The binder covered two neighbouring surfaces of an RNA polymerase sigma-70 factor from Bacteroidota. One, on the target's early helices, was an aromatic patch rimmed with charged side chains. The other, on its later helices, was largely hydrophobic. All structures and binding outcomes described here were computed, not measured.

Target sequence: MSYSDSEVIDGIKIGNLKIFEQLFRDYYKQLCDFANRYLQSMDSAEEVVQDIFYNIWKKRNEINIKSSLKSYLYTSVKNNCLQQIRVHNLDLKYENYYKSHYNDESINPADELKAKELNERITQALNSLPEKCRQIFEMSRYDGLKYHEIANKLSISIKTVEANMGKALKHFRIYLKDYAEAI

Starting design, a 64-residue minibinder: DDDGSVSFEFLVFFTKIVVKKIVKEEGGNSPKAKKKEKNLEKIALKLLLFFDGDDFFRRFFLRV

Backbone model:
């Protein structure tokens, strides 16, 4: 599925995540390799490239690319790499000051309560599903089996697997509604 | 499985990126921010398991 530059840009502007995924898949590795030439660290290179894609998505409504998409991406990565190098040199100058003044060890108790409540609600939702439905859901999402693999293992049709997954996902949508909005 | 759908693997990967960047924008690189990042990532990825990918996309990524 090949898109022209204008199709990609327009799709991103309207929030088309499939087009954004394709852009990511087309460029991620080559941009990381390019950034690595500057940073000599693949971890840092991946950080730069991830920043570029995050900002493209976040600012998608304001996107105004005048050059080719490839040229825009490579220029953005180069500029970010140079900025990272400049910030690193500054951080080395002030590193000792920040080390002596930072000592925050606590986790927000409200965040821990939400995580515990979510786990309890998931357990309740799983236990309230019919056993076959729960089994199929767990085979798909926890064991990573494709629908045809599940159908073969349980000696049922693919349509039956799909129906049980649909039932499970509808059930979780109701049971976990409040936690989806809390993100 | 159908056409037009974003892959689950990409949703997992990009969710991690978005959570990391949101937390960094709010709290920088402090140890407290890193703990918040890990906790929020766990919650988001668990919700991704239990929601349809399109439903999760609308609730999470369009809010960014």
């Amino acid at each position: 599925m090949s898109y022209s530059d204008s199709e990609v840009i327009d799709g991103i502007k309207i929030g088309n995540l499939k087009i954004f995924e394709q852009l990511f898949r087309d460029y991620y590795k080559q941009l990381c390799d390019f950034a690595n030439r500057y940073l000599q660290s693949m971890d840092s290179a991946e950080e730069v490239v991830q920043d570029i894609f995050y900002n493209i998505w976040k600012k998608r409504n304001e996107i105004n690319i005048k050059s080719s998409l490839k040229s825009y991406l490579y220029t953005s990565v180069k500029n970010n790499c140079l900025q990272q190098i400049r910030v690193h040199n500054l951080d080395l100058k002030y590193e000792n000051y920040y080390k002596s003044h930072y000592n925050d060890e606590s986790i927000n108790p409200a965040d821990e309560l939400k995580a515990k409540e979510l786990n309890e609600r998931i357990t309740q939702a799983l236990n309230s599903l019919p056993e076959k439905c729960r089994q199929i859901f767990e085979m798909s999402r926890y064991d990573g089996l494709k629908y045809h693999e599940i159908a073969n293992k349980l000696s049922i049709s693919i349509k039956t697997v799909e129906a049980n997954m649909g039932k499970a996902l509808k059930h979780f949508r109701i049971y976990l509604k409040d936690y989806a909005e809390a993100i | 499985d159908d056409d037009g759908s974003v892959s689950f693997e990409f949703l997992v990967f990009f969710t991690k990126i978005v959570v990391k960047k949101i937390v960094k924008e709010e709290g920088g690189n402090s140890p407290k921010a890193k703990k918040k990042e890990k906790n929020l990532e766990k919650i988001a990825l668990k919700l991704l398991l239990f929601f349809d990918g399109d439903d999760f996309f609308r609730r999470f990524f369009l809010r960014v």

The binder's first helix lay along the aromatic patch, formed by target Phe20, Phe24, Tyr28, Tyr54 and Trp57. Its second helix met the other surface around target Ile122, Phe172 and Leu176, and its third touched both. Each step was made on the working design, the best one so far.

Step 1 was F14L, in the first helix, where binder Phe14 rested against target Phe20 and Trp57. In this variant, the predicted bond with the target was weaker than in the working design. No reliable bound structure emerged, but leucine may have been too small to replace a flat ring against two aromatic side chains. The mutation was dropped.

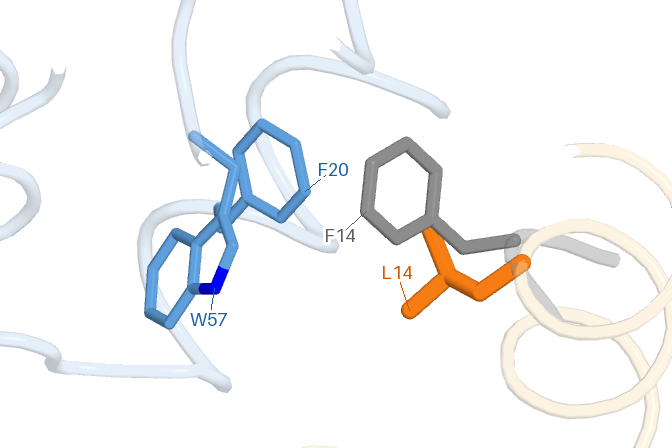
F14L beside target Phe20 and Trp57, with the old side chain gray, the new one orange and target residues blue. Only one of the repeated predictions is pictured each time, with dashes for its possible hydrogen bonds; the text counts only contacts that most of the models share.

Step 2 combined F13N, F14I, A44I and D55T. Binder Phe13 had touched target Phe24 and Tyr28, and Phe14 target Phe20 and Trp57. Binder Ala44 grazed target Ile183, while Asp55 formed a salt bridge with target Arg173. Predicted binding went down, and the set was discarded. The binder's placement was uncertain. Losing two rings from the aromatic patch was a plausible cause, though no mutation was isolated.

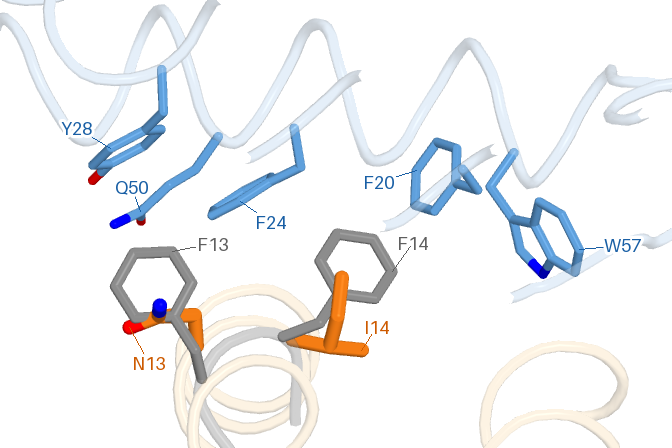
F13N and F14I with target Phe20, Phe24, Tyr28, Gln50 and Trp57.

Step 3 paired F51M with V64L. Binder Phe51, in the loop after the second helix, lay against target Arg173, Leu176 and Ala180, and the terminal Val64 against target Tyr54, Trp57 and Lys58. The pair probably bound about as well as the working design, according to the prediction, and was not kept. Met51 retained Ala180 and made a backbone hydrogen bond to target Arg141, while Leu64 retained only Tyr54. Binder Arg63 gained a hydrogen bond to the backbone of target Glu181. New polar contacts may have offset lost packing.

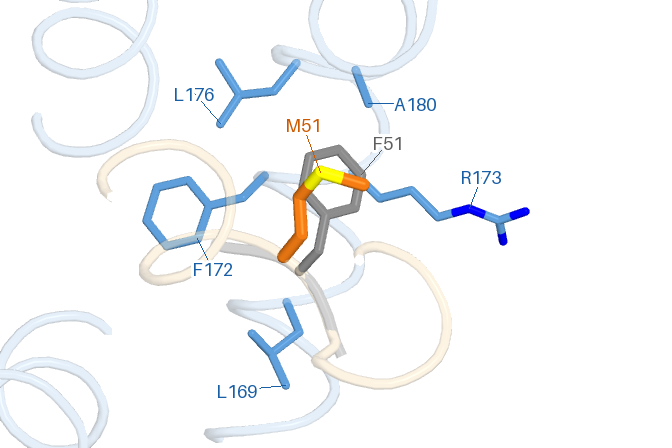
F51M with target Leu169, Phe172, Arg173, Leu176 and Ala180.

Step 4 introduced F10A and F50R. Binder Phe10 sat among target Leu17, Phe20, Glu21 and Phe24. Binder Phe50, on the second helix, was surrounded by target Ile122, Leu126, Phe137, Tyr142, Phe172 and Leu176. The computed consequence was weakened binding, so both were dropped. The new contacts could not be trusted, but alanine presumably left a cavity, and arginine would be costly to bury among hydrophobic groups. Either could have been responsible.

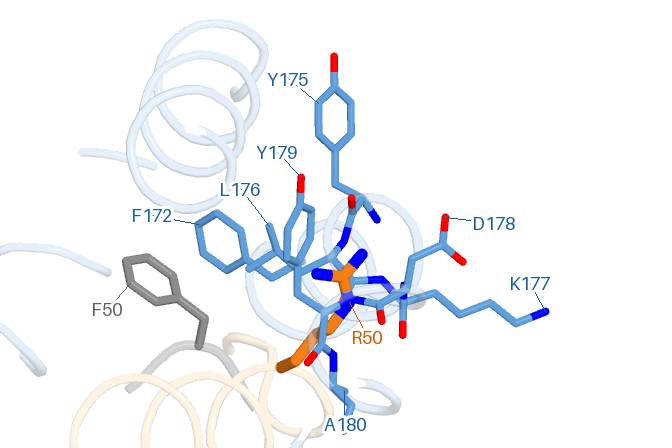
F50R, overlaid on the earlier design's pose, with target residues including Phe172, Tyr175, Leu176 and Tyr179.

Step 5 made F51M alone, again replacing the ring that met target Arg173, Leu176 and Ala180. It was predicted to be roughly binding-neutral, and the starting design stood. Met51 again touched Ala180 and bonded through its backbone to target Arg141. Binder Asp2, Phe8 and Leu47 picked up contacts with target Tyr147, Arg141 and Leu176, respectively. This loop position apparently did not need a ring.

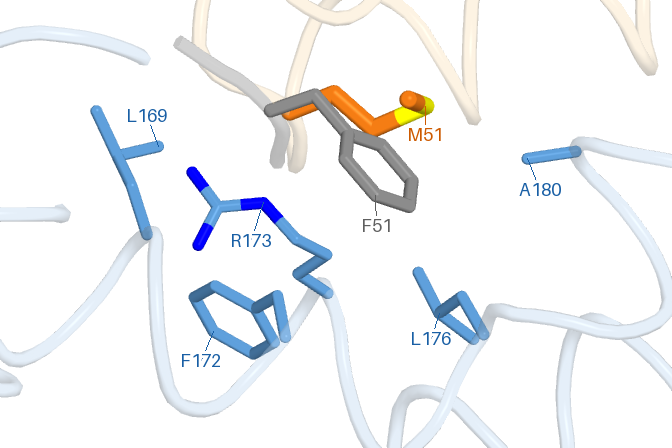
F51M among target Leu169, Phe172, Arg173, Leu176 and Ala180.

Step 6 brought together F10H, K21E, L47A and V64I. Binder Phe10 and Val64 lay on the aromatic patch, Lys21 formed salt bridges with target Glu47 and Asp51, and Leu47 touched target Leu118, Tyr179 and Ile183. The modelled interface was likely worse than the working design's, and the set was rejected. With no dependable structure, the cause stayed open. Glutamate could have been repelled by the two target acids, while histidine and alanine offered less hydrophobic surface.

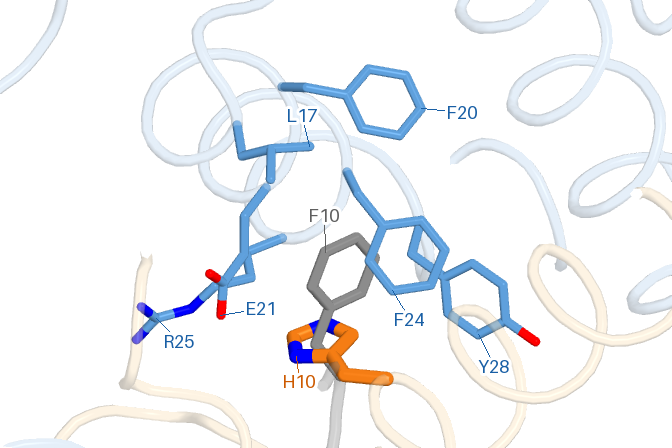
F10H with target Leu17, Phe20, Glu21, Phe24, Arg25 and Tyr28.

Step 7 made N39I and K42E in the second helix. Binder Asn39 had hydrogen-bonded to the backbone of target Asp111, and Lys42 had no regular partner. This variant's predicted bond with the target was stronger, and it became the working design. Ile39 nestled against target Ile107, Asp111 and Glu112, whereas Glu42 only brushed target Asn119. Even acidic residues offer carbon atoms to pack against, so the isoleucine may have helped, but its effect was not separated from the charge reversal.

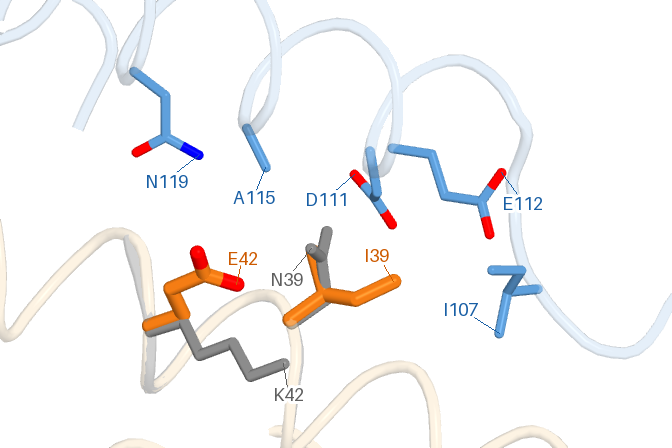
N39I and K42E with target Ile107, Asp111, Glu112, Ala115 and Asn119.

Step 8 was V64L alone, at a binder terminus that now touched target Trp57 and Lys58. Predicted binding stayed about level, and valine was retained. Leu64 met only Trp57. Binder Lys21 gained a hydrogen bond to the backbone of target Glu47, and binder Asp52 lost its salt bridge to target Arg173. The extra carbon seemed to add nothing useful.

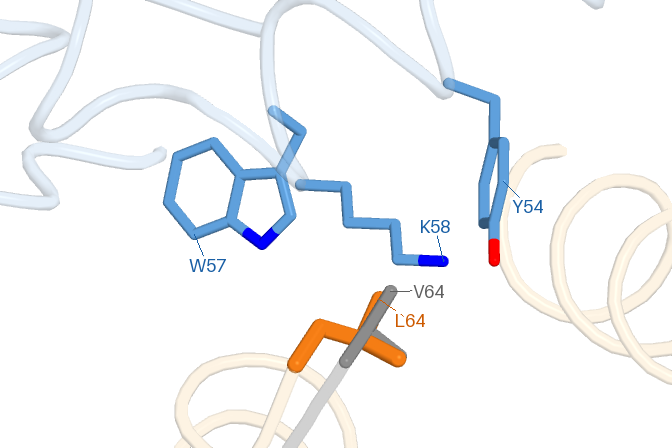
V64L with target Tyr54, Trp57 and Lys58.

Step 9 combined K21N, K35I and E42R. Binder Lys21 bridged target Glu47 and Asp51 while lying along Gln50 and Tyr54. Binder Lys35 touched target Ile107, and Glu42 grazed target Asn119. Relative to the working design, the modelled variant probably bound worse, and it was set aside. Asn21 kept only Tyr54, and Ile35 had no lasting contact, although Arg42 paired with target Glu112. Binder Lys24 switched from target Glu47 to Asp51. A short, neutral residue facing the two acids was a likely liability, though not tested alone.

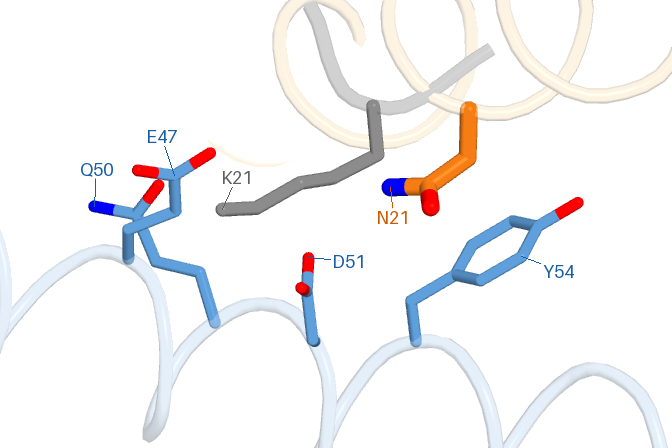
K21N with target Glu47, Gln50, Asp51 and Tyr54.

Step 10 was I17M, where the first helix leaned on target Gln50. The predicted consequence was weakened binding, so isoleucine stayed. Met17 kept Gln50 and also reached target Tyr54, and binder Lys21 gained a hydrogen bond to the backbone of target Glu47. These contacts did not explain the result. Perhaps flexible methionine cost more to hold in place.

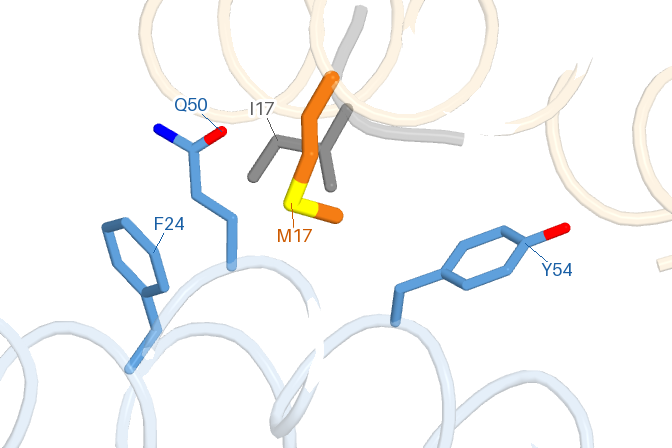
I17M with target Phe24, Gln50 and Tyr54.

Step 11, K21R, replaced the binder lysine that paired with target Glu47 and Asp51. It was a predicted gain for binding and was carried forward. Arg21 held both salt bridges, still lay along target Gln50 and Tyr54, and added a hydrogen bond to the Glu47 backbone. Binder Ile17 and Val64 gained contacts with target Phe24 and Arg60, respectively, while binder Lys24 lost its bridge to Glu47. Arginine's broad guanidinium group probably served several oxygen atoms better than lysine's single amine.

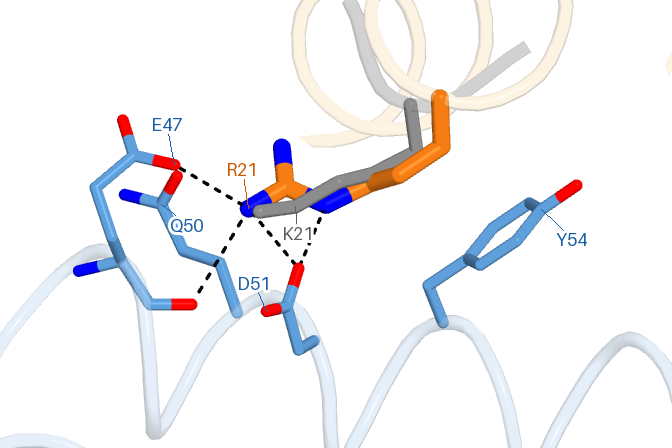
K21R with target Glu47, Gln50, Asp51 and Tyr54.

Step 12 joined V6P, V12T and F51M. Binder Val6, in the opening loop, touched target Leu17 and Lys18, Val12 had no consistent partner, and Phe51 met target Arg173, Leu176 and Ala180. The computed interface was likely better than the working design's, and all three were adopted. Pro6 kept Leu17, Thr12 remained free of the target, and Met51 made its backbone bond to target Arg141. Binder Phe8, Phe14 and Glu42 gained contacts with target Arg141, Tyr54 and Asn119, respectively. Since F51M had been neutral earlier, the benefit may have come from its companions, perhaps through proline stiffening the loop, or from the changed background.

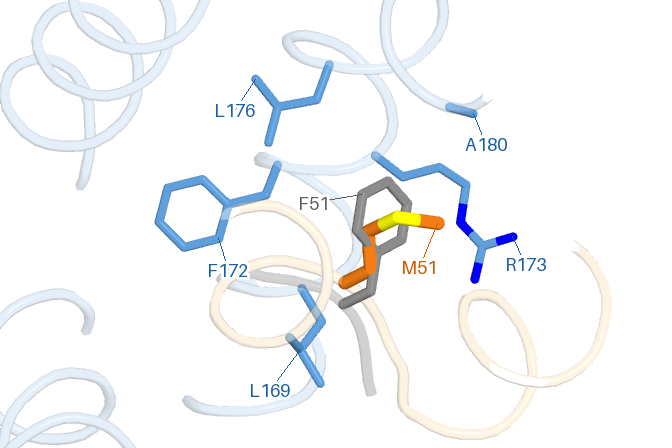
F51M beside target Leu169, Phe172, Arg173, Leu176 and Ala180.

Step 13 made F14R, L40F and I43V. Binder Phe14 lay against target Phe20, Tyr54 and Trp57. On the second helix, Leu40 skimmed target Ile183, and Ile43 met target Lys114, Ala115 and Leu118. The variant's predicted bond with the target was far weaker, and it was discarded. It could not be placed reliably. A charge inside the aromatic patch was the leading suspect, though the other mutations may have contributed.

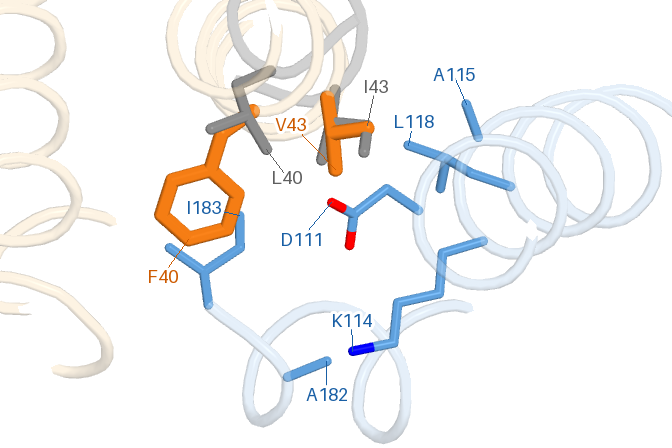
I43V and L40F with target Asp111, Lys114, Ala115, Leu118, Ala182 and Ile183.

Step 14 combined I22R, K32A, F57S and R63K. Binder Phe57, on the third helix, rested on target Leu17 and Trp57. The others made only glancing contacts: Ile22 with target Tyr54, Lys32 with target Asp104 and Ser106, and Arg63 with target Glu181 and Ile183. Predicted binding went up, and all four entered the working design. None of the new side chains did more than graze the target. Binder Leu62 gained target Gly15 and Trp57, and Val64 gained target Tyr54, while binder Phe10, Phe14 and Phe61 lost some packing. The binder's end may have resettled favorably, but the contacts gave no clear explanation.

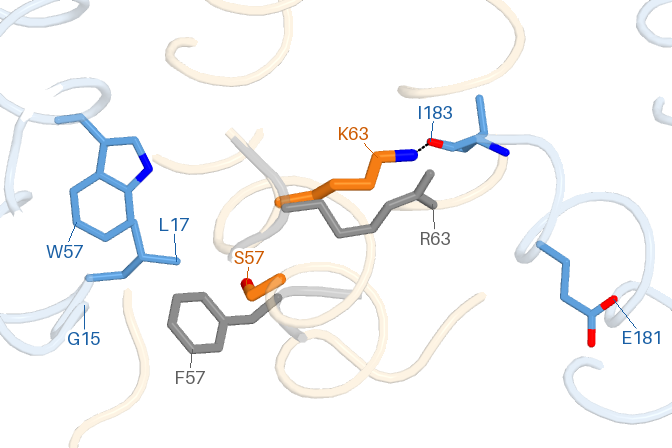
F57S and R63K with target Gly15, Leu17, Trp57, Glu181 and Ile183.

Step 15 introduced G4D, R21K and E42K. Binder Gly4 brushed target Lys18, Arg21 engaged target Glu47 and Asp51, and Glu42 hydrogen-bonded to target Asn119. Relative to the working design, the variant was expected to bind far worse, and it was dropped. Asp4 still only brushed Lys18, Lys21 kept both salt bridges but lost the bond to the Glu47 backbone, and Lys42 lost Asn119. Two reversals of earlier adopted mutations probably mattered, though their shares were unknown.

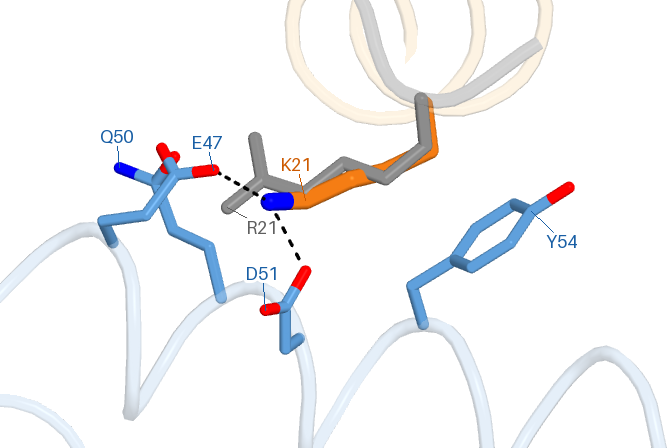
R21K with target Glu47, Gln50, Asp51 and Tyr54.

Step 16 paired F14Y with L47K. Binder Phe14 touched target Phe20 and Trp57, and Leu47 touched target Leu176, Tyr179 and Ile183. The pair was a large predicted loss for binding and was not kept. No trustworthy structure resulted. Both mutations put polar groups at hydrophobic contacts, where shedding water was presumably costly.

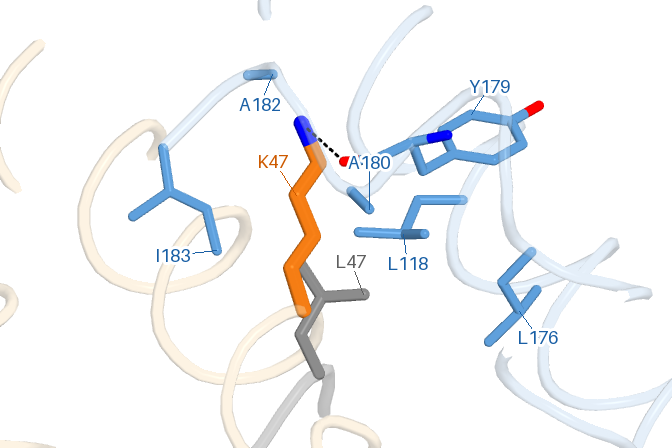
L47K with target Leu118, Leu176, Tyr179, Ala180, Ala182 and Ile183.

The best design overall came from step 14 and was predicted to bind far better than the start, with a confidently modelled interface. It carried V6P, V12T, K21R, I22R, K32A, N39I, K42E, F51M, F57S and R63K.

Final sequence: DDDGSPSFEFLTFFTKIVVKRRVKEEGGNSPAAKKKEKILEEIALKLLLFMDGDDFSRRFFLKV

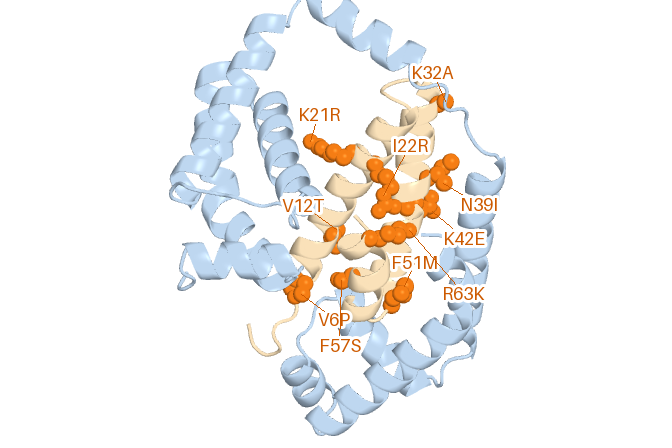
The whole final complex, with the target pale blue, the binder pale orange and side chains that differ from the start as orange spheres.

Taken together, the predictions favored a binder with hydrophobic anchors on both surfaces. Binder Phe10, Phe13 and Phe14 covered the aromatic patch, while Ile43, Leu47 and Phe50 met the later helices. Every variant that altered one of these fared worse, although only Phe14 was tested alone. At binder position 17, isoleucine was preferred to methionine.

At the rim, the clearest preference was for arginine at binder position 21, facing target Glu47 and Asp51. Binder Ile39 and Glu42 were favored as a pair, near target Asp111, Glu112 and Asn119. Binder position 51 accepted phenylalanine or methionine, and position 64 valine or leucine, while the other adopted mutations were supported only in groups. The predictions argued against shrinking the anchors, making them polar or charged, or removing the positive charge opposite the target's two acids.